Antibody design against Bacillus subtilis competence protein ComGG

Target sequence: QYISRCMFEKETKELYIGENLLQNGVLLSIRHVLEERKGQEGTQQFLYGRVSYYIHDTSIKEQKEINLRVSTDSGTERTAQIVFDQKQKKLLRWTE

Starting antibody Fv, numbered sequentially along each chain: VH: QVQLQESGPGLVKPSQTLSLTCSFSGFSLDDDSYELGWIRQPSGKGLEWLAYIDYGDKKYYNPSLKSRLTISKDTSKNQVSLKITSVTAADTAVYFCARSEPFKIDYWGQGTLVTVSS VL: DIQMTQSTSSLSASVGDRVTITCRASQRINNWLAWYQQKPGKAVKLLIYYASTLGSGVPSRFSGSGSGTDYTLTISSLQQEDFATYFCQQTSTFPRTFGQGTKLEIK

Here is the predicted structure of the unmutated complex.
């Protein structure tokens, strides 16, 4: 029972860390697009993990497709994809 | 110019500990974009990540081998080391040191052959 | 773990040929994929990362494509120095697993 409760608490913490990293990664990648920074890729270390992203052009000039990967310090990894319209400054799609 | 050089024992007897060292130059492992680690390839077989260590001394081990692996770094000597305990013939392989970043492995050493034999 | 499958273990080809090598992931990896070239006695070389981006110094005859689970490496006009073994690697999740390799041999 104690071991099961400890595993549940650790799993819940990992979910929160992963969600936080992903949200920060989405914001970071959108900033990259809006600031018109050079390059299509980026990586940032955060307190409990790392975020990496790659920015694609799409068939619609103002819309960028961004693939993100987050890695927690304990080794949990998640991916997500967003579509961002830089002219409207609007997030159009978020899938995991 | 980035260089990676593996050093290993060549021959190891079963049940002993295999120790490998990678000496590197041309970059700093203190850069937060780089990781250094070990990949092996048994003869005629595929490649397998074993472990890597990042600039913050975070260590990552292949789960199938984790109980037998220890990775460490010595930044004063520009070296990363791997130990594999309780070796068997299945550990016979070419061992590569590799530098990676989130998207790719951009530099590999030439590899060092380790044979586990009685 | 994500399994990477290179269904062809060896190919024979002549200098000047167009060669295509395939790689399939057991789940979607969203272009988190790299290609490497291995020759005996030589350091492994990065060719392509993120499915289609050329590594530094890689000749333009190499290209990568694909999406989802299915990816390809293409050599548009095979050169003598291109006879080697080629591996794909998924870079989506740890452990970042490799395909079993495709050996490209002289015909």
């Amino acid at each position: 029972q104690y071991i099961s409760r400890c595993m549940f608490e650790k799993e819940t913490k990992e979910l929160y860390i992963g969600e936080n990293l992903l949200q920060n990664g989405v914001l970071l990648s959108i900033r990259h697009v809006l600031e018109e920074r050079k390059g299509q890729e980026g990586t940032q270390q955060f307190l409990y993990g790392r975020v990496s992203y790659y920015i694609h052009d799409t068939s619609i000039k103002e819309q960028k497709e961004i693939n993100l990967r987050v890695s927690t310090d304990s080794g949990t990894e998640r991916t997500a994809q967003i579509v961002f319209d830089q002219k409207q400054k609007k997030l159009l799609r978020w899938t995991e | 110019q980035v260089q990676l050089q593996e050093s290993g024992p060549g021959l190891v007897k079963p049940s002993q500990t295999l120790s490998l060292t990678c000496s590197f130059s041309g970059f700093s492992l203190d850069d937060d974009s780089y990781e250094l680690g070990w990949i092996r390839q048994p003869s005629g077989k595929g490649l397998e990540w074993l472990a890597y260590i990042d600039y913050g001394d975070k260590k990552y081990y292949n789960p199938s081998l984790k109980s037998r692996l220890t990775i460490s770094k010595d930044t004063s000597k520009n070296q990363v080391s791997l130990k594999i305990t309780s070796v068997t013939a299945a550990d016979t392989a070419v061992y590569f040191c590799a530098r990676s970043e989130p998207f790719k492995i951009d530099y590999w050493g030439q590899g060092t052959l380790v044979t586990v034999s009685s | 773990d994500i399994q990477m499958t290179q269904s062809t273990s060896s190919l024979s080809a002549s200098v000047g040929d167009r060669v295509t090598i395939t790689c399939r992931a057991s789940q979607r990896i969203n272009n988190w994929l790299a290609w490497y070239q291995q020759k005996p006695g030589k350091a492994v070389k990065l060719l392509i990362y993120y499915a289609s981006t050329l590594g530094s110094g890689v000749p333009s005859r190499f290209s990568g494509s694909g999406s989802g689970t299915d990816y390809t490496l293409t050599i548009s006009s095979l050169q003598q120095e291109d006879f080697a073994t080629y591996f794909c690697q998924q870079t989506s999740t740890f452990p970042r697993t490799f395909g079993q390799g495709t050996k490209l041999e002289i015909k």

All structures and binding outcomes here are computational predictions, and none has been measured.

1. Q: What happens on mutating light-chain tyrosine 49 to methionine?
A: The design is predicted to bind more weakly than the starting antibody, which remains the reference. This framework position trades a hydrogen bond with target Glu41 for packing against target Tyr54. The binding pose also shifts, so the lost bond may be only part of the cause.

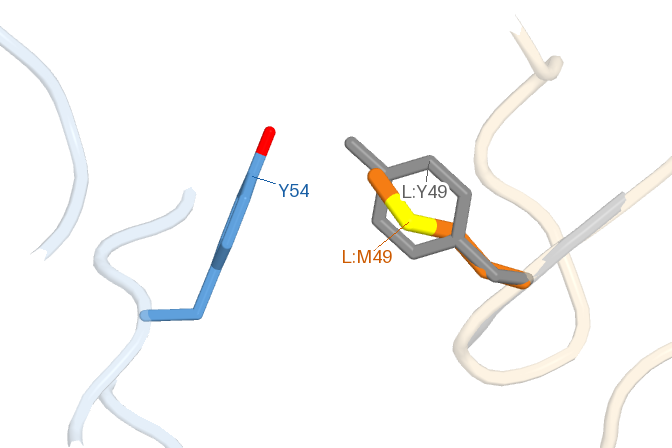
Light-chain tyrosine 49 to methionine near target Tyr54, with the old binder overlaid on the new pose (old side chain gray, new orange, target blue). In every panel, a dashed line is a polar contact in that particular model; the text goes by what most predictions agree on, which may be fewer bonds.

2. Q: How do light-chain tryptophan 32 to phenylalanine and threonine 93 to arginine fare together?
A: The pair is predicted to be tolerated, without clear gain, and is not kept. In CDR-L1, the smaller ring keeps target Leu68 but exchanges Ser52 and Arg69 for Asn67 and Thr79. In CDR-L3, arginine rests against target Glu77, which threonine only grazed. Hydrogen bonds to target Glu41 and His56 disappear elsewhere, perhaps offsetting any benefit.

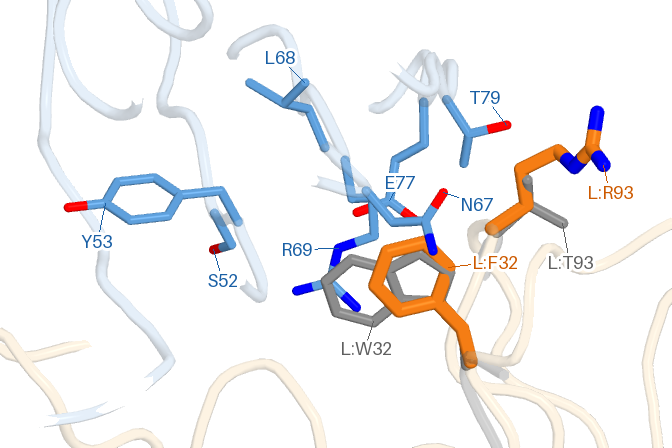
Light-chain tryptophan 32 to phenylalanine and threonine 93 to arginine, with target Leu68, Arg69 and Glu77.

3. Q: What is the effect of heavy-chain serine 33 to alanine?
A: It is predicted to be severely damaging and is dropped. This CDR-H1 serine has no consistent target contact, and the mutant cannot be placed reliably, so contacts do not explain the result.

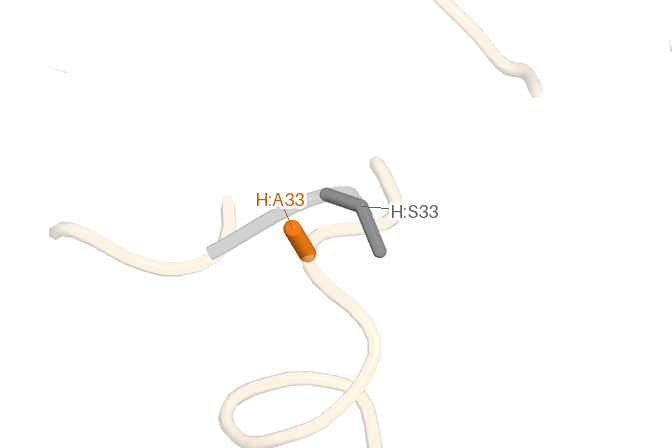
Heavy-chain serine 33 to alanine, with no target residue close enough to show.

4. Q: What about light-chain tryptophan 32 to phenylalanine with phenylalanine 94 to tyrosine?
A: The design greatly underperforms the reference in silico and is set aside. In the reference, the tryptophan lies against target Ser52, Leu68 and Arg69, while the backbone of CDR-L3 Phe94 hydrogen-bonds to target Glu77. No dependable binding pose emerges, and neither mutation can be blamed individually.

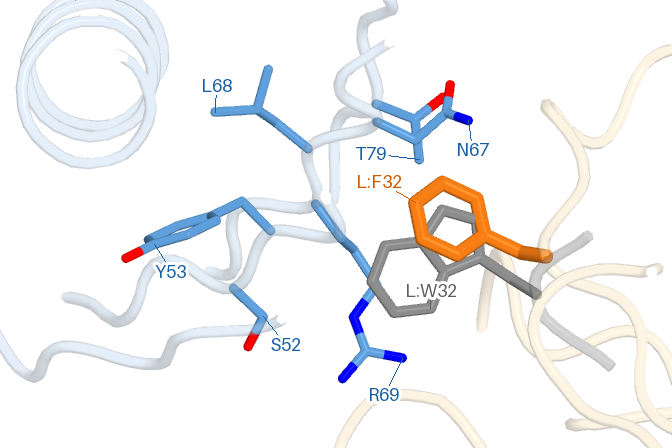
Light-chain tryptophan 32 to phenylalanine, with target Ser52, Leu68 and Arg69.

5. Q: How does heavy-chain proline 102 to serine combine with light-chain phenylalanine 94 to tyrosine?
A: The design is predicted to bind far more weakly, so the reference stands. The CDR-H3 proline touches target Thr43 and bonds to Arg69 through its backbone. Serine might loosen this loop, but the uncertain pose and second mutation leave the cause open.

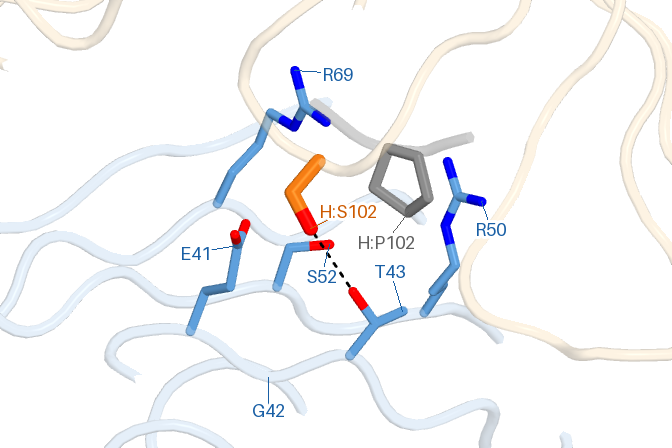
Heavy-chain proline 102 to serine, with target Thr43 and Arg69.

6. Q: What follows from light-chain phenylalanine 94 to asparagine?
A: It is predicted to destabilize the complex greatly and is discarded. The mutant has no trustworthy pose. Asparagine could in principle keep the backbone bond to target Glu77, which suggests that the ring's bulk matters, perhaps in supporting CDR-L3.

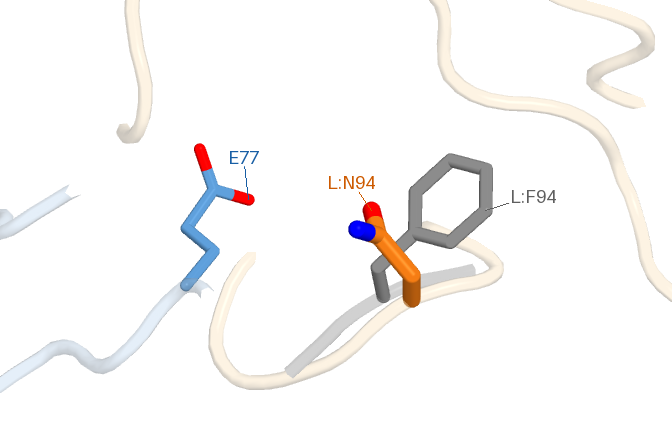
Light-chain phenylalanine 94 to asparagine near target Glu77, with the old binder overlaid on the new pose.

7. Q: How do light-chain phenylalanine 94 to leucine and arginine 96 to glutamate fare?
A: They are predicted to be highly damaging and are not kept. CDR-L3 Arg96 forms a salt bridge with target Glu77, despite lying near the positive Arg69. Glutamate could repel Glu77, although a ring is also lost and the new contacts are unresolved.

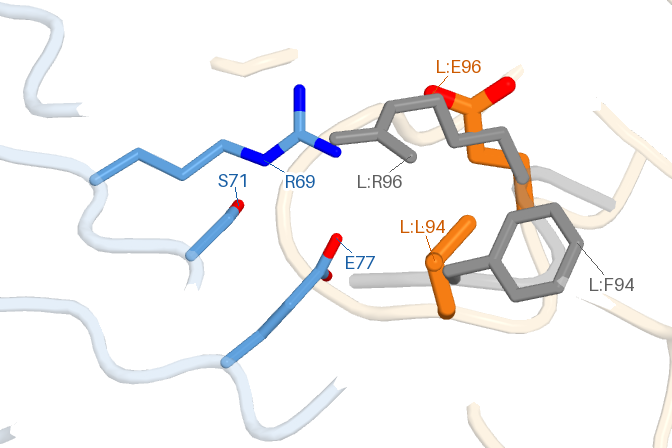
Light-chain arginine 96 to glutamate and phenylalanine 94 to leucine, with target Arg69, Ser71 and Glu77.

8. Q: What does light-chain arginine 96 to threonine do?
A: The design is predicted to bind much more weakly, leaving the reference unchanged. Its pose is uncertain, but short, neutral threonine cannot form the salt bridge to target Glu77. That attraction probably outweighs any repulsion from target Arg69.

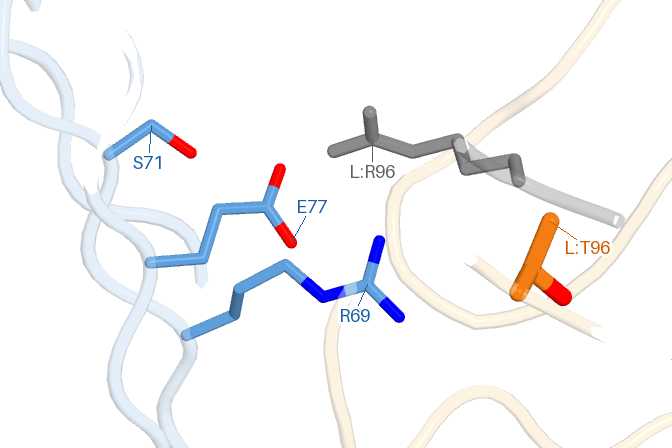
Light-chain arginine 96 to threonine, with target Arg69, Ser71 and Glu77.

9. Q: What about light-chain threonine 91 to tyrosine?
A: It is predicted to destabilize the complex severely and is dropped. This CDR-L3 threonine hydrogen-bonds to target Arg69 through its backbone. A bulky ring may crowd that arrangement, though no reliable structure confirms this.

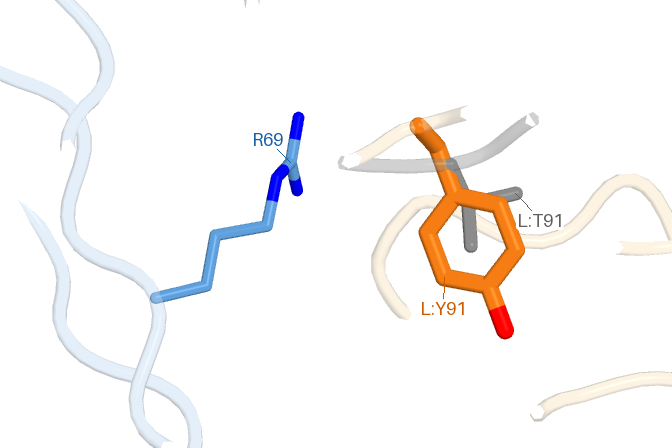
Light-chain threonine 91 to tyrosine, with target Arg69.

10. Q: How does light-chain asparagine 31 to tyrosine fare?
A: It is predicted to be tolerated, roughly matching the reference, and is not adopted. The CDR-L1 tyrosine lies against target His56, which asparagine hardly reached. The heavy chain gains contacts with target Thr72, Ser74 and Gly75, but some packing at Thr43 and Ser52 is lost, so the changes may cancel.

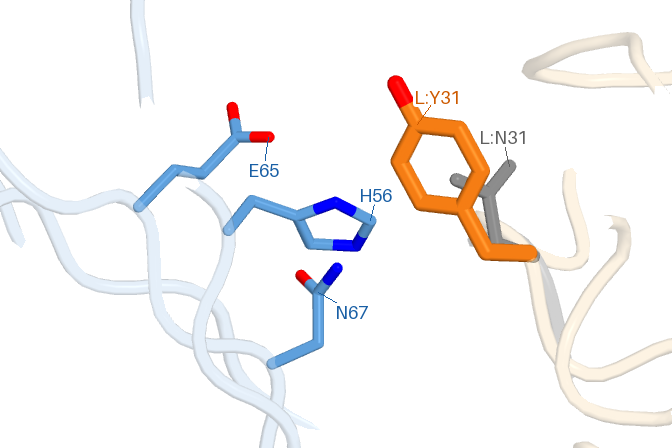
Light-chain asparagine 31 to tyrosine, with target His56, Glu65 and Asn67.

11. Q: What happens with heavy-chain glycine 56 to arginine and lysine 104 to arginine?
A: The design is predicted to bind more tightly and becomes the reference. CDR-H2 Arg56 forms a salt bridge with target Asp73, where glycine made no lasting contact. CDR-H3 Arg104 forms another with target Glu41, which lysine only brushed. These charge pairs plausibly outweigh light-chain Tyr50 losing its hold on target His56, but neither mutation earns the credit alone.

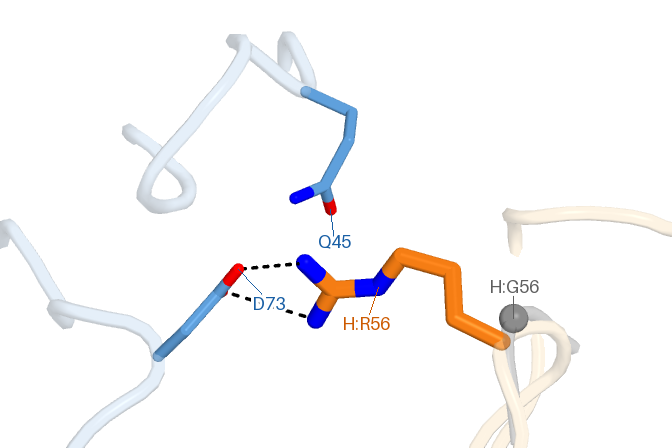
Heavy-chain glycine 56 to arginine, with target Gln45 and Asp73.

12. Q: What does light-chain phenylalanine 94 to tyrosine do by itself?
A: It underperforms the new reference in silico and is not kept. Both residues pack against target Glu77 and bond to it through the backbone, so the cost may lie elsewhere. Target Arg50 loses its salt bridge with heavy-chain Glu35 and now sits near the similarly charged heavy-chain Arg56.

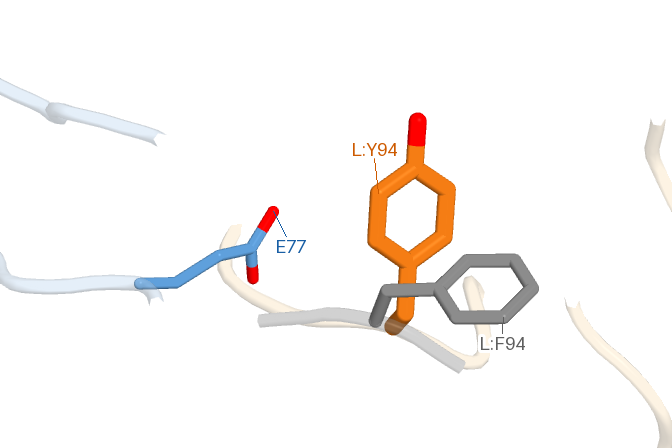
Light-chain phenylalanine 94 to tyrosine, with target Glu77.

13. Q: How does heavy-chain phenylalanine 103 to tyrosine combine with light-chain serine 92 to alanine?
A: The pair is predicted to be very damaging and is discarded. The CDR-H3 phenylalanine nestles against target Glu41, Ser52, Tyr53 and Tyr54, whereas the CDR-L3 serine only skims target Arg69, Glu77 and Thr79. An added hydroxyl may fit poorly, but the pose is unresolved and either mutation could be responsible.

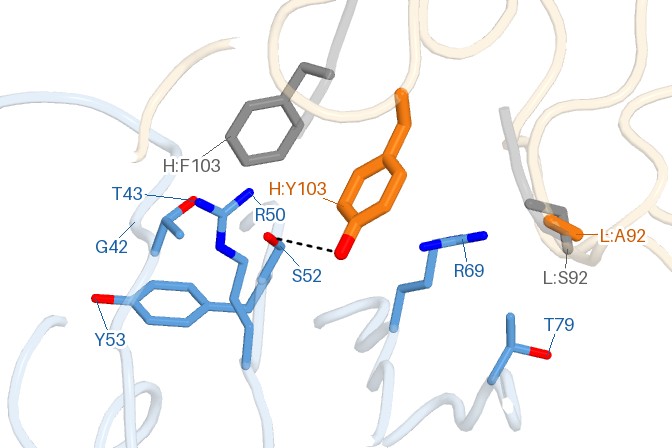
Heavy-chain phenylalanine 103 to tyrosine and light-chain serine 92 to alanine, with target Ser52, Tyr53, Arg69 and Thr79.

14. Q: What is the effect of light-chain tryptophan 32 to phenylalanine alone?
A: It is predicted to be advantageous and joins the reference. The ring keeps target Asn67, Leu68 and Arg69, leaves Ser52 and Tyr53, and reaches Thr79. Light-chain Tyr50 also regains packing with target His56. The smaller aromatic may fit these strands better in this background.

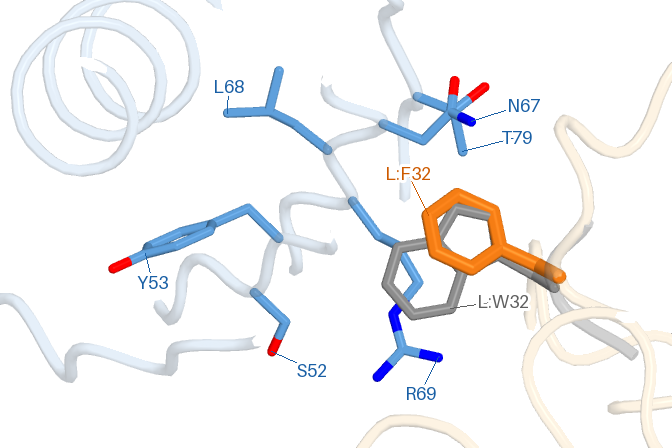
Light-chain tryptophan 32 to phenylalanine, with target Asn67, Leu68, Arg69 and Thr79.

15. Q: What about heavy-chain phenylalanine 103 to tyrosine with light-chain phenylalanine 94 to asparagine?
A: The design is predicted to bind far more weakly, and the reference holds. With no credible pose, the fate of the packing on target Ser52, Tyr53 and Tyr54 and the bond to Glu77 is unknown. The asparagine was damaging alone in design 6, so the tyrosine's share remains unclear.

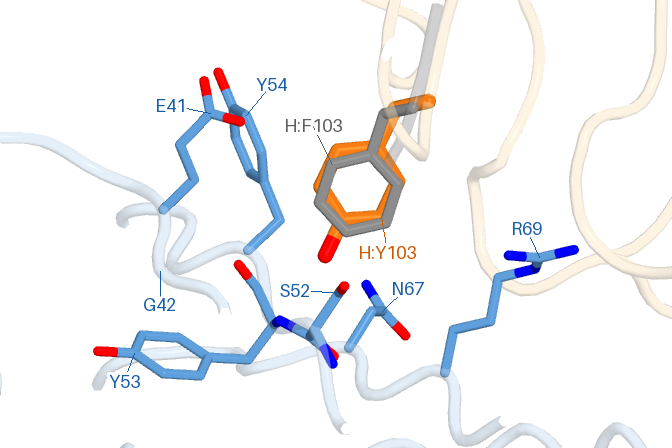
Heavy-chain phenylalanine 103 to tyrosine, with target Ser52, Tyr53 and Tyr54.

16. Q: How do light-chain tyrosine 50 to valine and phenylalanine 94 to tyrosine fare together?
A: They are predicted to stabilize the complex, and both are kept. The CDR-L2 valine preserves packing with target Tyr54, His56 and Asn67 while giving up hydrogen bonds to the latter two. Light-chain Tyr94 keeps the backbone bond to target Glu77 and adds packing there. Light-chain Asn30 gains a hydrogen bond to target Thr79, while heavy-chain Glu35 loses its bridge to target Arg50. Since Tyr94 alone underperformed in design 12, the gain may come from valine or from the combination.

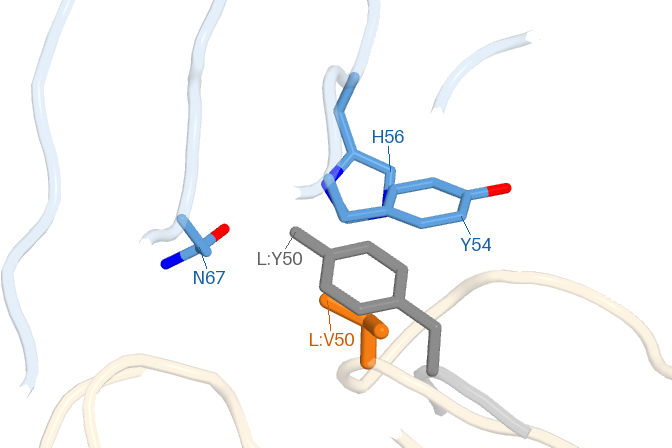
Light-chain tyrosine 50 to valine, with target Tyr54, His56 and Asn67.

Design 16 is the best overall and is predicted to bind far more tightly than the start. It carries heavy-chain Arg56 and Arg104 with light-chain Phe32, Val50 and Tyr94.

Final sequence: VH: QVQLQESGPGLVKPSQTLSLTCSFSGFSLDDDSYELGWIRQPSGKGLEWLAYIDYRDKKYYNPSLKSRLTISKDTSKNQVSLKITSVTAADTAVYFCARSEPFRIDYWGQGTLVTVSS VL: DIQMTQSTSSLSASVGDRVTITCRASQRINNFLAWYQQKPGKAVKLLIYVASTLGSGVPSRFSGSGSGTDYTLTISSLQQEDFATYFCQQTSTYPRTFGQGTKLEIK

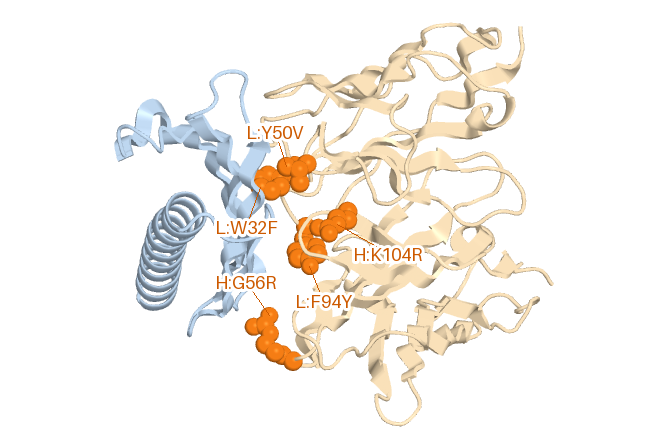
The final complex, with the target pale blue, the antibody pale orange and mutated side chains as orange spheres.

What does ComGG want from a binder? The predictions favor arginines facing its acidic residues: heavy-chain Arg56 at target Asp73, heavy-chain Arg104 at target Glu41, and light-chain Arg96 at target Glu77. They also favor nonpolar packing across its strands, with heavy-chain Phe103 on target Ser52 to Tyr54 and light-chain Phe32 on target Asn67 to Arg69 and Thr79. Valine suffices at light-chain position 50, while light-chain position 94 appears to need an aromatic ring, with tyrosine's value depending on context. Backbone hydrogen bonds from heavy-chain Pro102 and light-chain Thr91 hold target Arg69.

The predictions argue against removing the charge of light-chain Arg96, putting a large ring at light-chain position 91, or changing heavy-chain Ser33 to alanine. Replacing heavy-chain Pro102 or Phe103 also looks risky, although that evidence comes only from paired mutations.